Designing a small binder for a phage tail assembly chaperone-like protein

Our target is a bacterial protein containing a phage tail assembly chaperone-like domain.

Target sequence: MYVLAPNNVVQTWPYSIVQLRLDNPETSFPDNIYDPETVSDELLASYNVFPVAPTTAPAYNEQTQRVEEVNPTFDGSTWSEGWQIIALTPEQQQQKTETKAYEVRQERDKLLEKCDWTQLPDTPVDPAAWTTYRQNLRNVPQQAGFPWSVTWPIPPLT

Starting binder sequence: QSRREQFRQAIEILFRAIREREYLEREIRKKGYISKRDQKLLQQLMKQEEKLLSEIFEFLLEELFQ

Predicted complex (target, then binder):
């Protein structure tokens, strides 16, 4: 990935080698212009084109925040991917909480389905233990921390 | 630069843009979501492909009707 950054100020991001050729139609570029491993950094720099190093998005609170990619940053030697953490509005937080609640209920239902066989007659299981486990699963939405802080019951040994 | 050289370059640049777009589409499918950067890059590549196709078509029409 490249940035077009005259005087180290971002003009265009992202910026492709295809765009470089379209912006300079009278220039005959070398065949390796598309190869990031062999292309001359000095050649690209003469057109104000710089490689951008990938970075990991910062940690954020999924309940109250979102992350988005922004223009790359220059540290004096290297351009790197940039990130911004954005606070969610109360409406956005409510919508995120509703989505999380749906996801937790789906996981609970999946865990219940996995142990449906324990409810059949004559299965070689402890029926009291499995009834308790399944009731604890059904009660997950009633936990004080639901949906963001959930304690999952541990299934009985078989 | 001759007209033939410009035409050859336009074709080469077009095929390069197509390969880059196909690569990006495969990477999006592998990760399972599309970022704002991915959307911008797809739009840029599609716009570049349309421009190059139009230029190639105009060149072919000029050669045909000389």

The site combines a helix bearing Val18, Gln19, Arg21 and Leu22, loop residues including Met1, Trp13, Pro14 and Tyr34, and an acidic patch of Glu68, Glu69 and Glu81. Our 66-residue binder lays two helices against it. The first meets the target's Val18, Arg21 and Tyr34, while the second runs from the acidic patch past Pro14 to Leu22. Every structure and binding effect here comes from computation, not measurement.

Each trial starts from the best design so far and is compared with it. Substitutions are always in the binder.

Trial 1. Changing Glu12 to Tyr and Ala17 to Ile makes the binder's predicted binding far worse. In the first helix, Glu12 forms a salt bridge with the target's Arg21, and Ala17 rests against its Val18. The variant cannot be placed with confidence, so lost charge and added bulk are both only suspects.

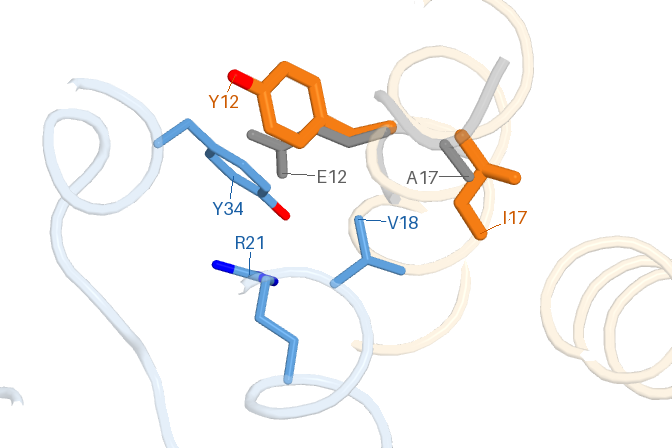
Glu12 to Tyr and Ala17 to Ile near the target's Val18, Arg21 and Tyr34, with old side chains gray, new ones orange and target residues blue. The close-ups each come from a single predicted structure, whose polar contacts are dashed; some don't hold up in repeat predictions, and the text doesn't count them.

Trial 2. With Lys36 to Leu and Arg37 to His, modelled engagement of the target wanes sharply. These second-helix residues face the target's acidic patch: Lys36 pairs with Glu68, and Arg37 with Glu69 and Glu81 while lying against Met1, Trp13 and Pro14. No reliable pose emerges, plausibly because both positive charges are gone.

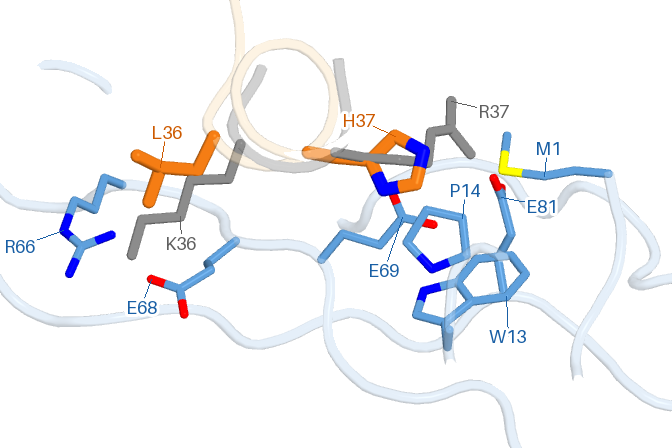
Lys36 to Leu and Arg37 to His near the target's Trp13, Glu68, Glu69 and Glu81.

Trial 3. We change Arg8 to Glu and Glu58 to Asp, and the binder is now expected to bind more readily. Neither position, one in each helix, touches the target steadily before or after, so the contacts do not explain the gain. We carry both substitutions forward.

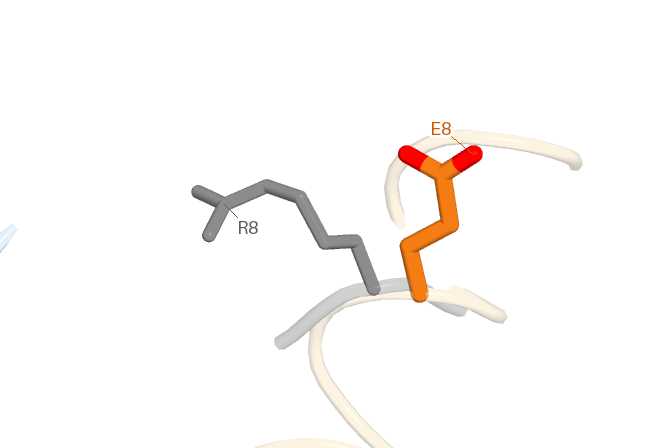
Arg8 to Glu, with no target residue close enough to draw.

Trial 4. The variant with Glu12 to Pro and Glu20 to Leu is predicted to perform far worse than the best design so far. Glu20, in the first helix, only grazes the target's Ser16, Val18 and Tyr34. The new pose is uncertain, but proline cannot form a salt bridge with the target's Arg21 and tends to disrupt helices.

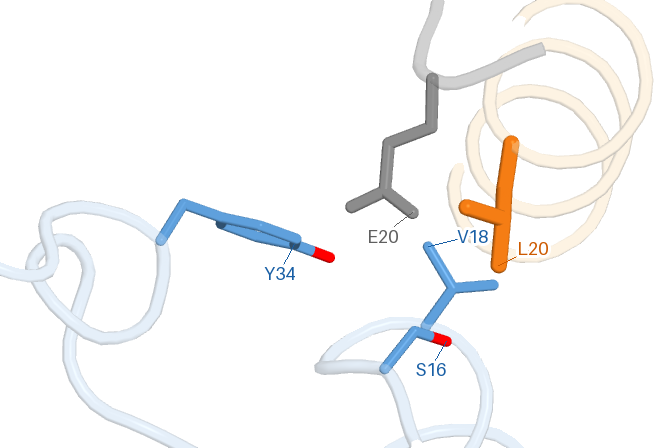
Glu20 to Leu near the target's Ser16, Val18 and Tyr34.

Trial 5. Put simply, Lys36 to Arg with Leu52 to Tyr makes the modelled binder stick far less tightly. Arginine keeps the charge that pairs with the target's Glu68, while tyrosine enlarges a snug second-helix contact with its Leu22. Crowding is possible, but with no trustworthy pose we cannot assign the cause.

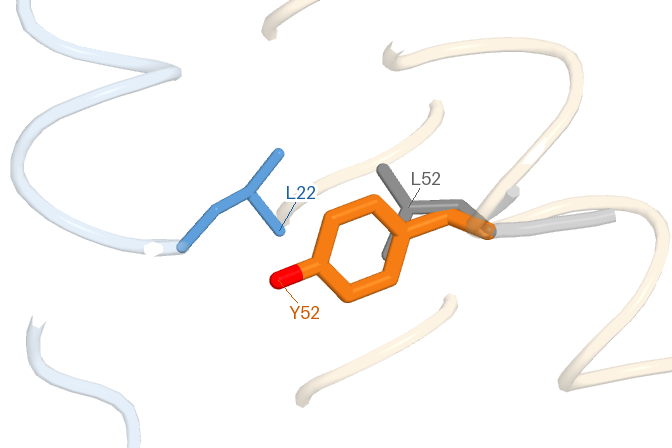
Leu52 to Tyr beside the target's Leu22, with the variant laid onto the earlier design's pose.

Trial 6. Combining Glu12 to Tyr with Leu41 to Phe worsens predicted binding. Leu41, in the second helix, nestles against the target's Met1 and Pro14, where a rigid ring may fit poorly. The charge facing the target's Arg21 is also removed again, and the variant's placement is unreliable.

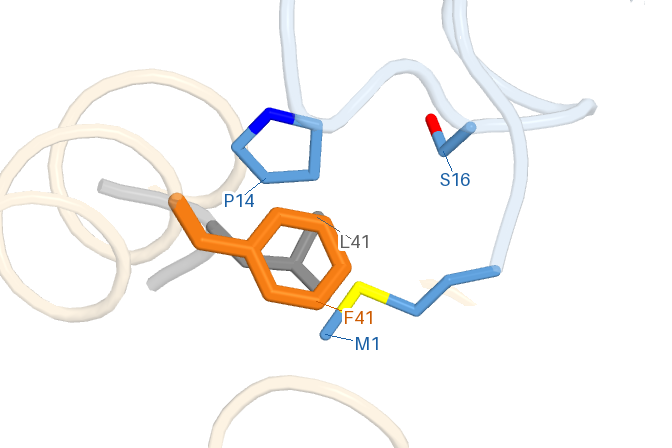
Leu41 to Phe near the target's Met1, Pro14 and Ser16.

Trial 7. With Arg16 to His and Ser35 to Leu, computed engagement intensifies. His16 lies against the target's Tyr34 as arginine did, and loop position 35 still just brushes its Glu69. Elsewhere, the binder's Arg37 gains a backbone hydrogen bond with Glu69 and its Leu45 meets Val18, while Lys36 loses its salt bridge and Leu41 its packing. A small repositioning may account for the gain, and we keep both substitutions.

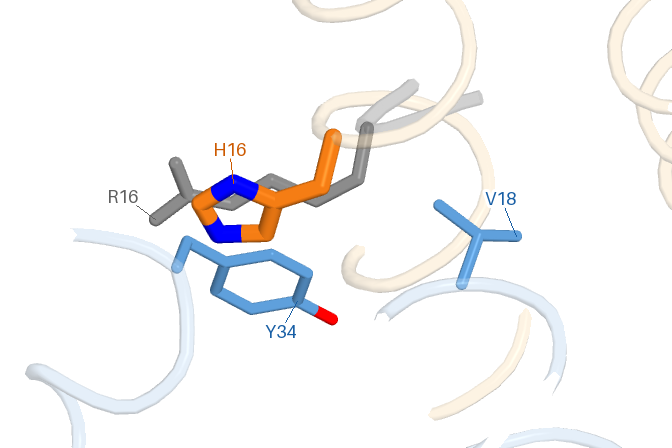
Arg16 to His near the target's Val18 and Tyr34.

Trial 8. We change Gln48 to Arg and Leu52 to Val, and the binder is expected to bind far less readily. Gln48, in the second helix, sits against the target's Val18 and Leu22 and hydrogen-bonds to its Gln19; Leu52 now only skims Leu22. The new pose is unresolved. Arginine may suit this greasy surface poorly, and valine is a weaker helix former than leucine.

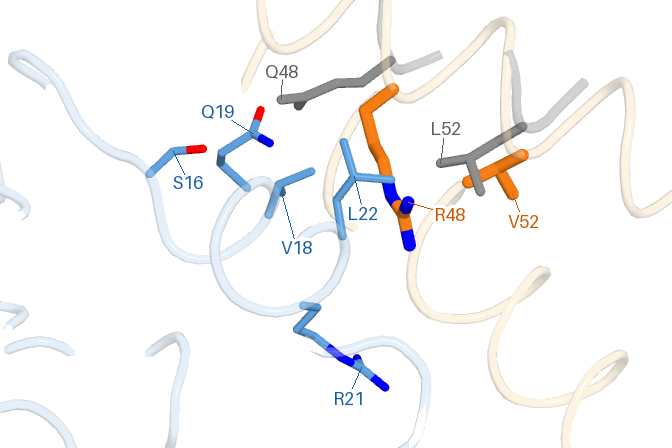
Gln48 to Arg and Leu52 to Val near the target's Val18, Gln19 and Leu22.

Trial 9. The variant with Ala17 to Val and Lys36 to Ile is predicted to perform far worse than the best design so far. Val17 still meets the target's Val18, and Ile36 touches Glu68 with no charge to offer it. The binder's Leu41 regains its packing, but the new Arg37 hydrogen bond and Leu45 contact disappear. These branched side chains may nudge the helices out of place.

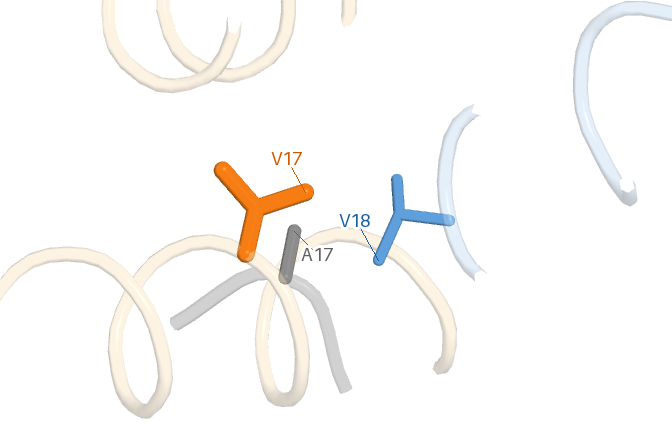
Ala17 to Val against the target's Val18.

Trial 10. Arg37 to Met with Gln44 to Leu makes the binder stick far less tightly in the prediction. Methionine still lies against the target's Trp13, Pro14 and Glu69, but loses Met1, the Glu81 salt bridge and the backbone hydrogen bond. Position 44, in the second helix, trades a faint touch on Pro14 for one on Gln19. Nonpolar contact alone seems insufficient at 37, although Leu44 may share the blame.

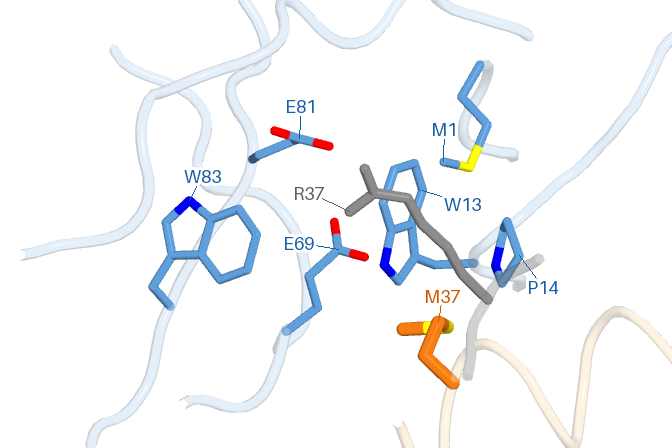
Arg37 to Met near the target's Trp13, Pro14, Glu69 and Glu81.

Trial 11. Pairing Ile13 to Leu with Arg37 to Met makes predicted binding far worse. Ile13, in the first helix, presses against the target's Arg21 and Leu22. No dependable pose shows what leucine does there, but we have again removed the charge at 37.

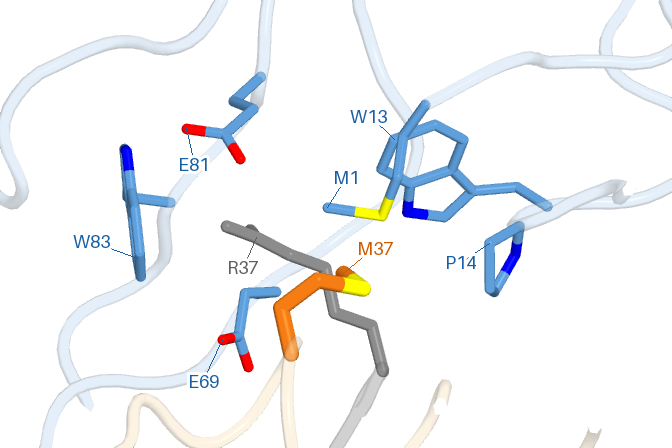
Arg37 to Met near the target's Met1, Trp13, Glu69 and Glu81.

Trial 12. With Glu12 to Asp and Gln48 to Ala, modelled engagement strengthens. The shorter acid keeps the salt bridge with the target's Arg21. Ala48 gives up the hydrogen bond to Gln19 and only grazes Val18 and Leu22, yet the binder's Leu41 now settles against Pro14 and its Gln44 against Gln19. Smaller side chains may let the helices seat better. Both substitutions go forward.

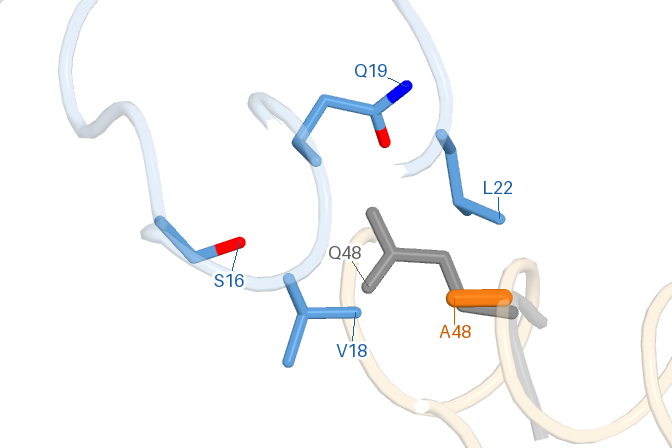
Gln48 to Ala near the target's Val18, Gln19 and Leu22.

Trial 13. We change Asp38 to Glu and Leu41 to Arg, and the binder is expected to bind less readily. Position 38, in the second helix, remains at the fringe of the target's Met1. Arg41 leaves Pro14 for Ser16, and the binder's Gln44 loses its hydrogen bonds to Ser16 and its contact with Gln19. The long, charged arginine probably displaces this neighbor.

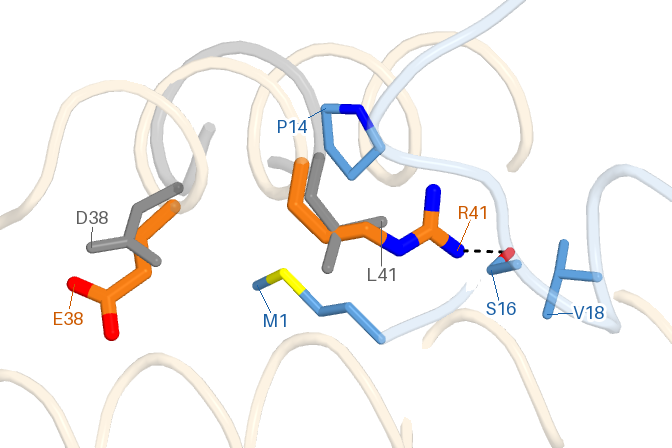
Asp38 to Glu and Leu41 to Arg near the target's Met1, Pro14 and Ser16.

Trial 14. The variant with Ile13 to Leu and Arg37 to Lys is predicted to perform on par with the best design so far, which stays in place. Leu13 keeps the target's Arg21 and Leu22 and adds Val18. Lys37 loses Pro14 and the Glu69 salt bridge, but retains the Glu81 salt bridge and the backbone hydrogen bond. Although the parent differs, the contrast with trial 11 suggests that positive charge matters at 37.

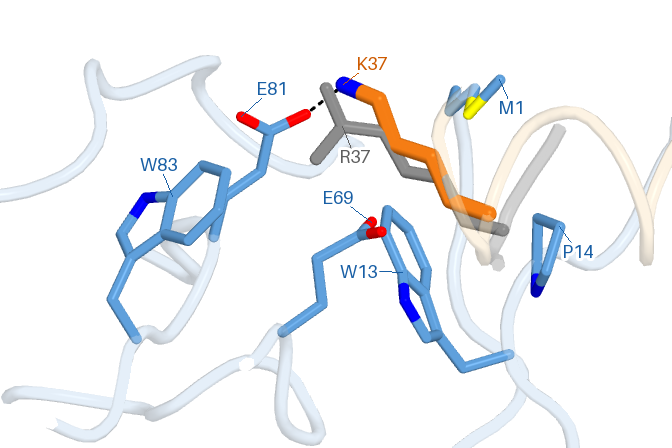
Arg37 to Lys near the target's Met1, Trp13, Glu69 and Glu81.

Trial 15. Glu20 to Leu with Arg37 to Met makes the modelled binder stick far less tightly. Glu20 is marginal to the interface, whereas Arg37 pairs with the target's Glu69 and Glu81. The pose is uncertain, and methionine at 37 has now accompanied large losses with three different partners, making it the likelier cause.

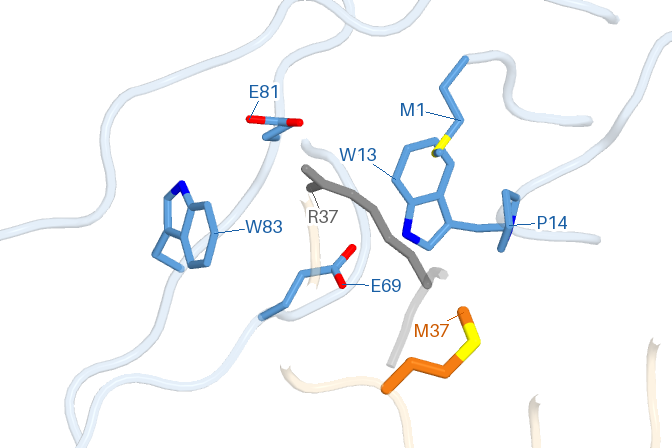
Arg37 to Met near the target's Glu69 and Glu81, with the variant laid onto the earlier design's pose.

Trial 16. Changing Glu20 to Gln and Leu52 to His worsens predicted binding. Gln20 remains peripheral, and His52 still meets the target's Leu22, though as a more polar partner. The binder's Ile13 loses Leu22, its Leu41 slips from Pro14 to Ser16, and its Gln44 stops packing against Gln19, suggesting a poorer overall fit.

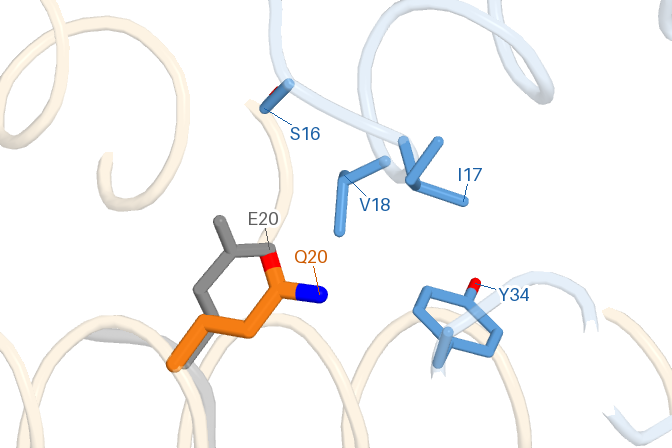
Glu20 to Gln near the target's Ser16, Val18 and Tyr34.

Trial 17. With Ile13 to Phe and Leu41 to Ile, computed engagement wanes. Ile41 keeps the target's Pro14, while Phe13 leaves Leu22 and reaches Ile17, Val18, Phe29, Ile33 and Tyr34. However, the binder's Asp12 loses its salt bridge with Arg21, and its Arg37 loses Trp13. The ring may gain its broader contact at the expense of established ones.

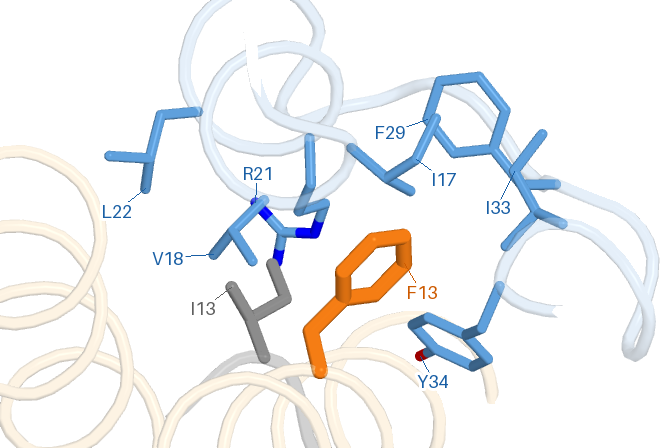
Ile13 to Phe among the target's Val18, Arg21, Phe29, Ile33 and Tyr34.

Trial 18. We change Gln9 to Val and Leu35 to Trp, and the binder is expected to bind about as before. Val9, in the first helix, forfeits a hydrogen bond to the backbone of the target's Pro25, while Trp35 turns a glancing touch on Glu69 and Trp83 into real packing. The effects may cancel, and we keep neither substitution.

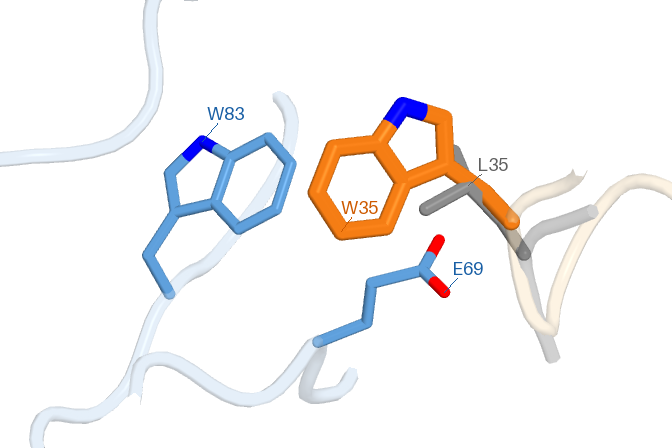
Leu35 to Trp beside the target's Glu69 and Trp83.

The best design overall comes from trial 12. It carries Arg8 to Glu, Glu12 to Asp, Arg16 to His, Ser35 to Leu, Gln48 to Ala and Glu58 to Asp. It has a confidently modelled interface and is predicted to bind far better than the starting design.

Final binder sequence: QSRREQFEQAIDILFHAIREREYLEREIRKKGYILKRDQKLLQQLMKAEEKLLSEIFDFLLEELFQ

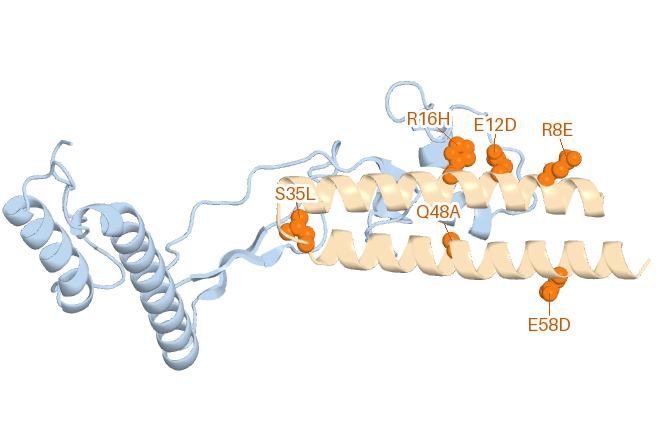
The final complex, with the target pale blue, the binder pale orange and side chains that differ from the start as orange spheres.

So what does this target want? Substitutions came in pairs, so individual preferences remain inferences. The predictions most clearly favor a long, positive side chain at binder position 37, facing the target's Glu69 and Glu81, with Lys36 nearby for Glu68. They also favor an acid at 12 for the target's Arg21.

Around these charges, they favor modest side chains: isoleucine or leucine at 13 against the target's Arg21 and Leu22, histidine at 16 against Tyr34, alanine at 17 and 48 near Val18, and leucines at 41, 45 and 52 against Pro14, Val18 and Leu22 respectively. Glutamine at 44 supplies hydrogen bonds to the target's Ser16 and Pro14 backbone.

The predictions argue against neutralizing 12 or 37, enlarging 17, putting arginine at 41 or 48, and placing rings at 13, 41 or 52.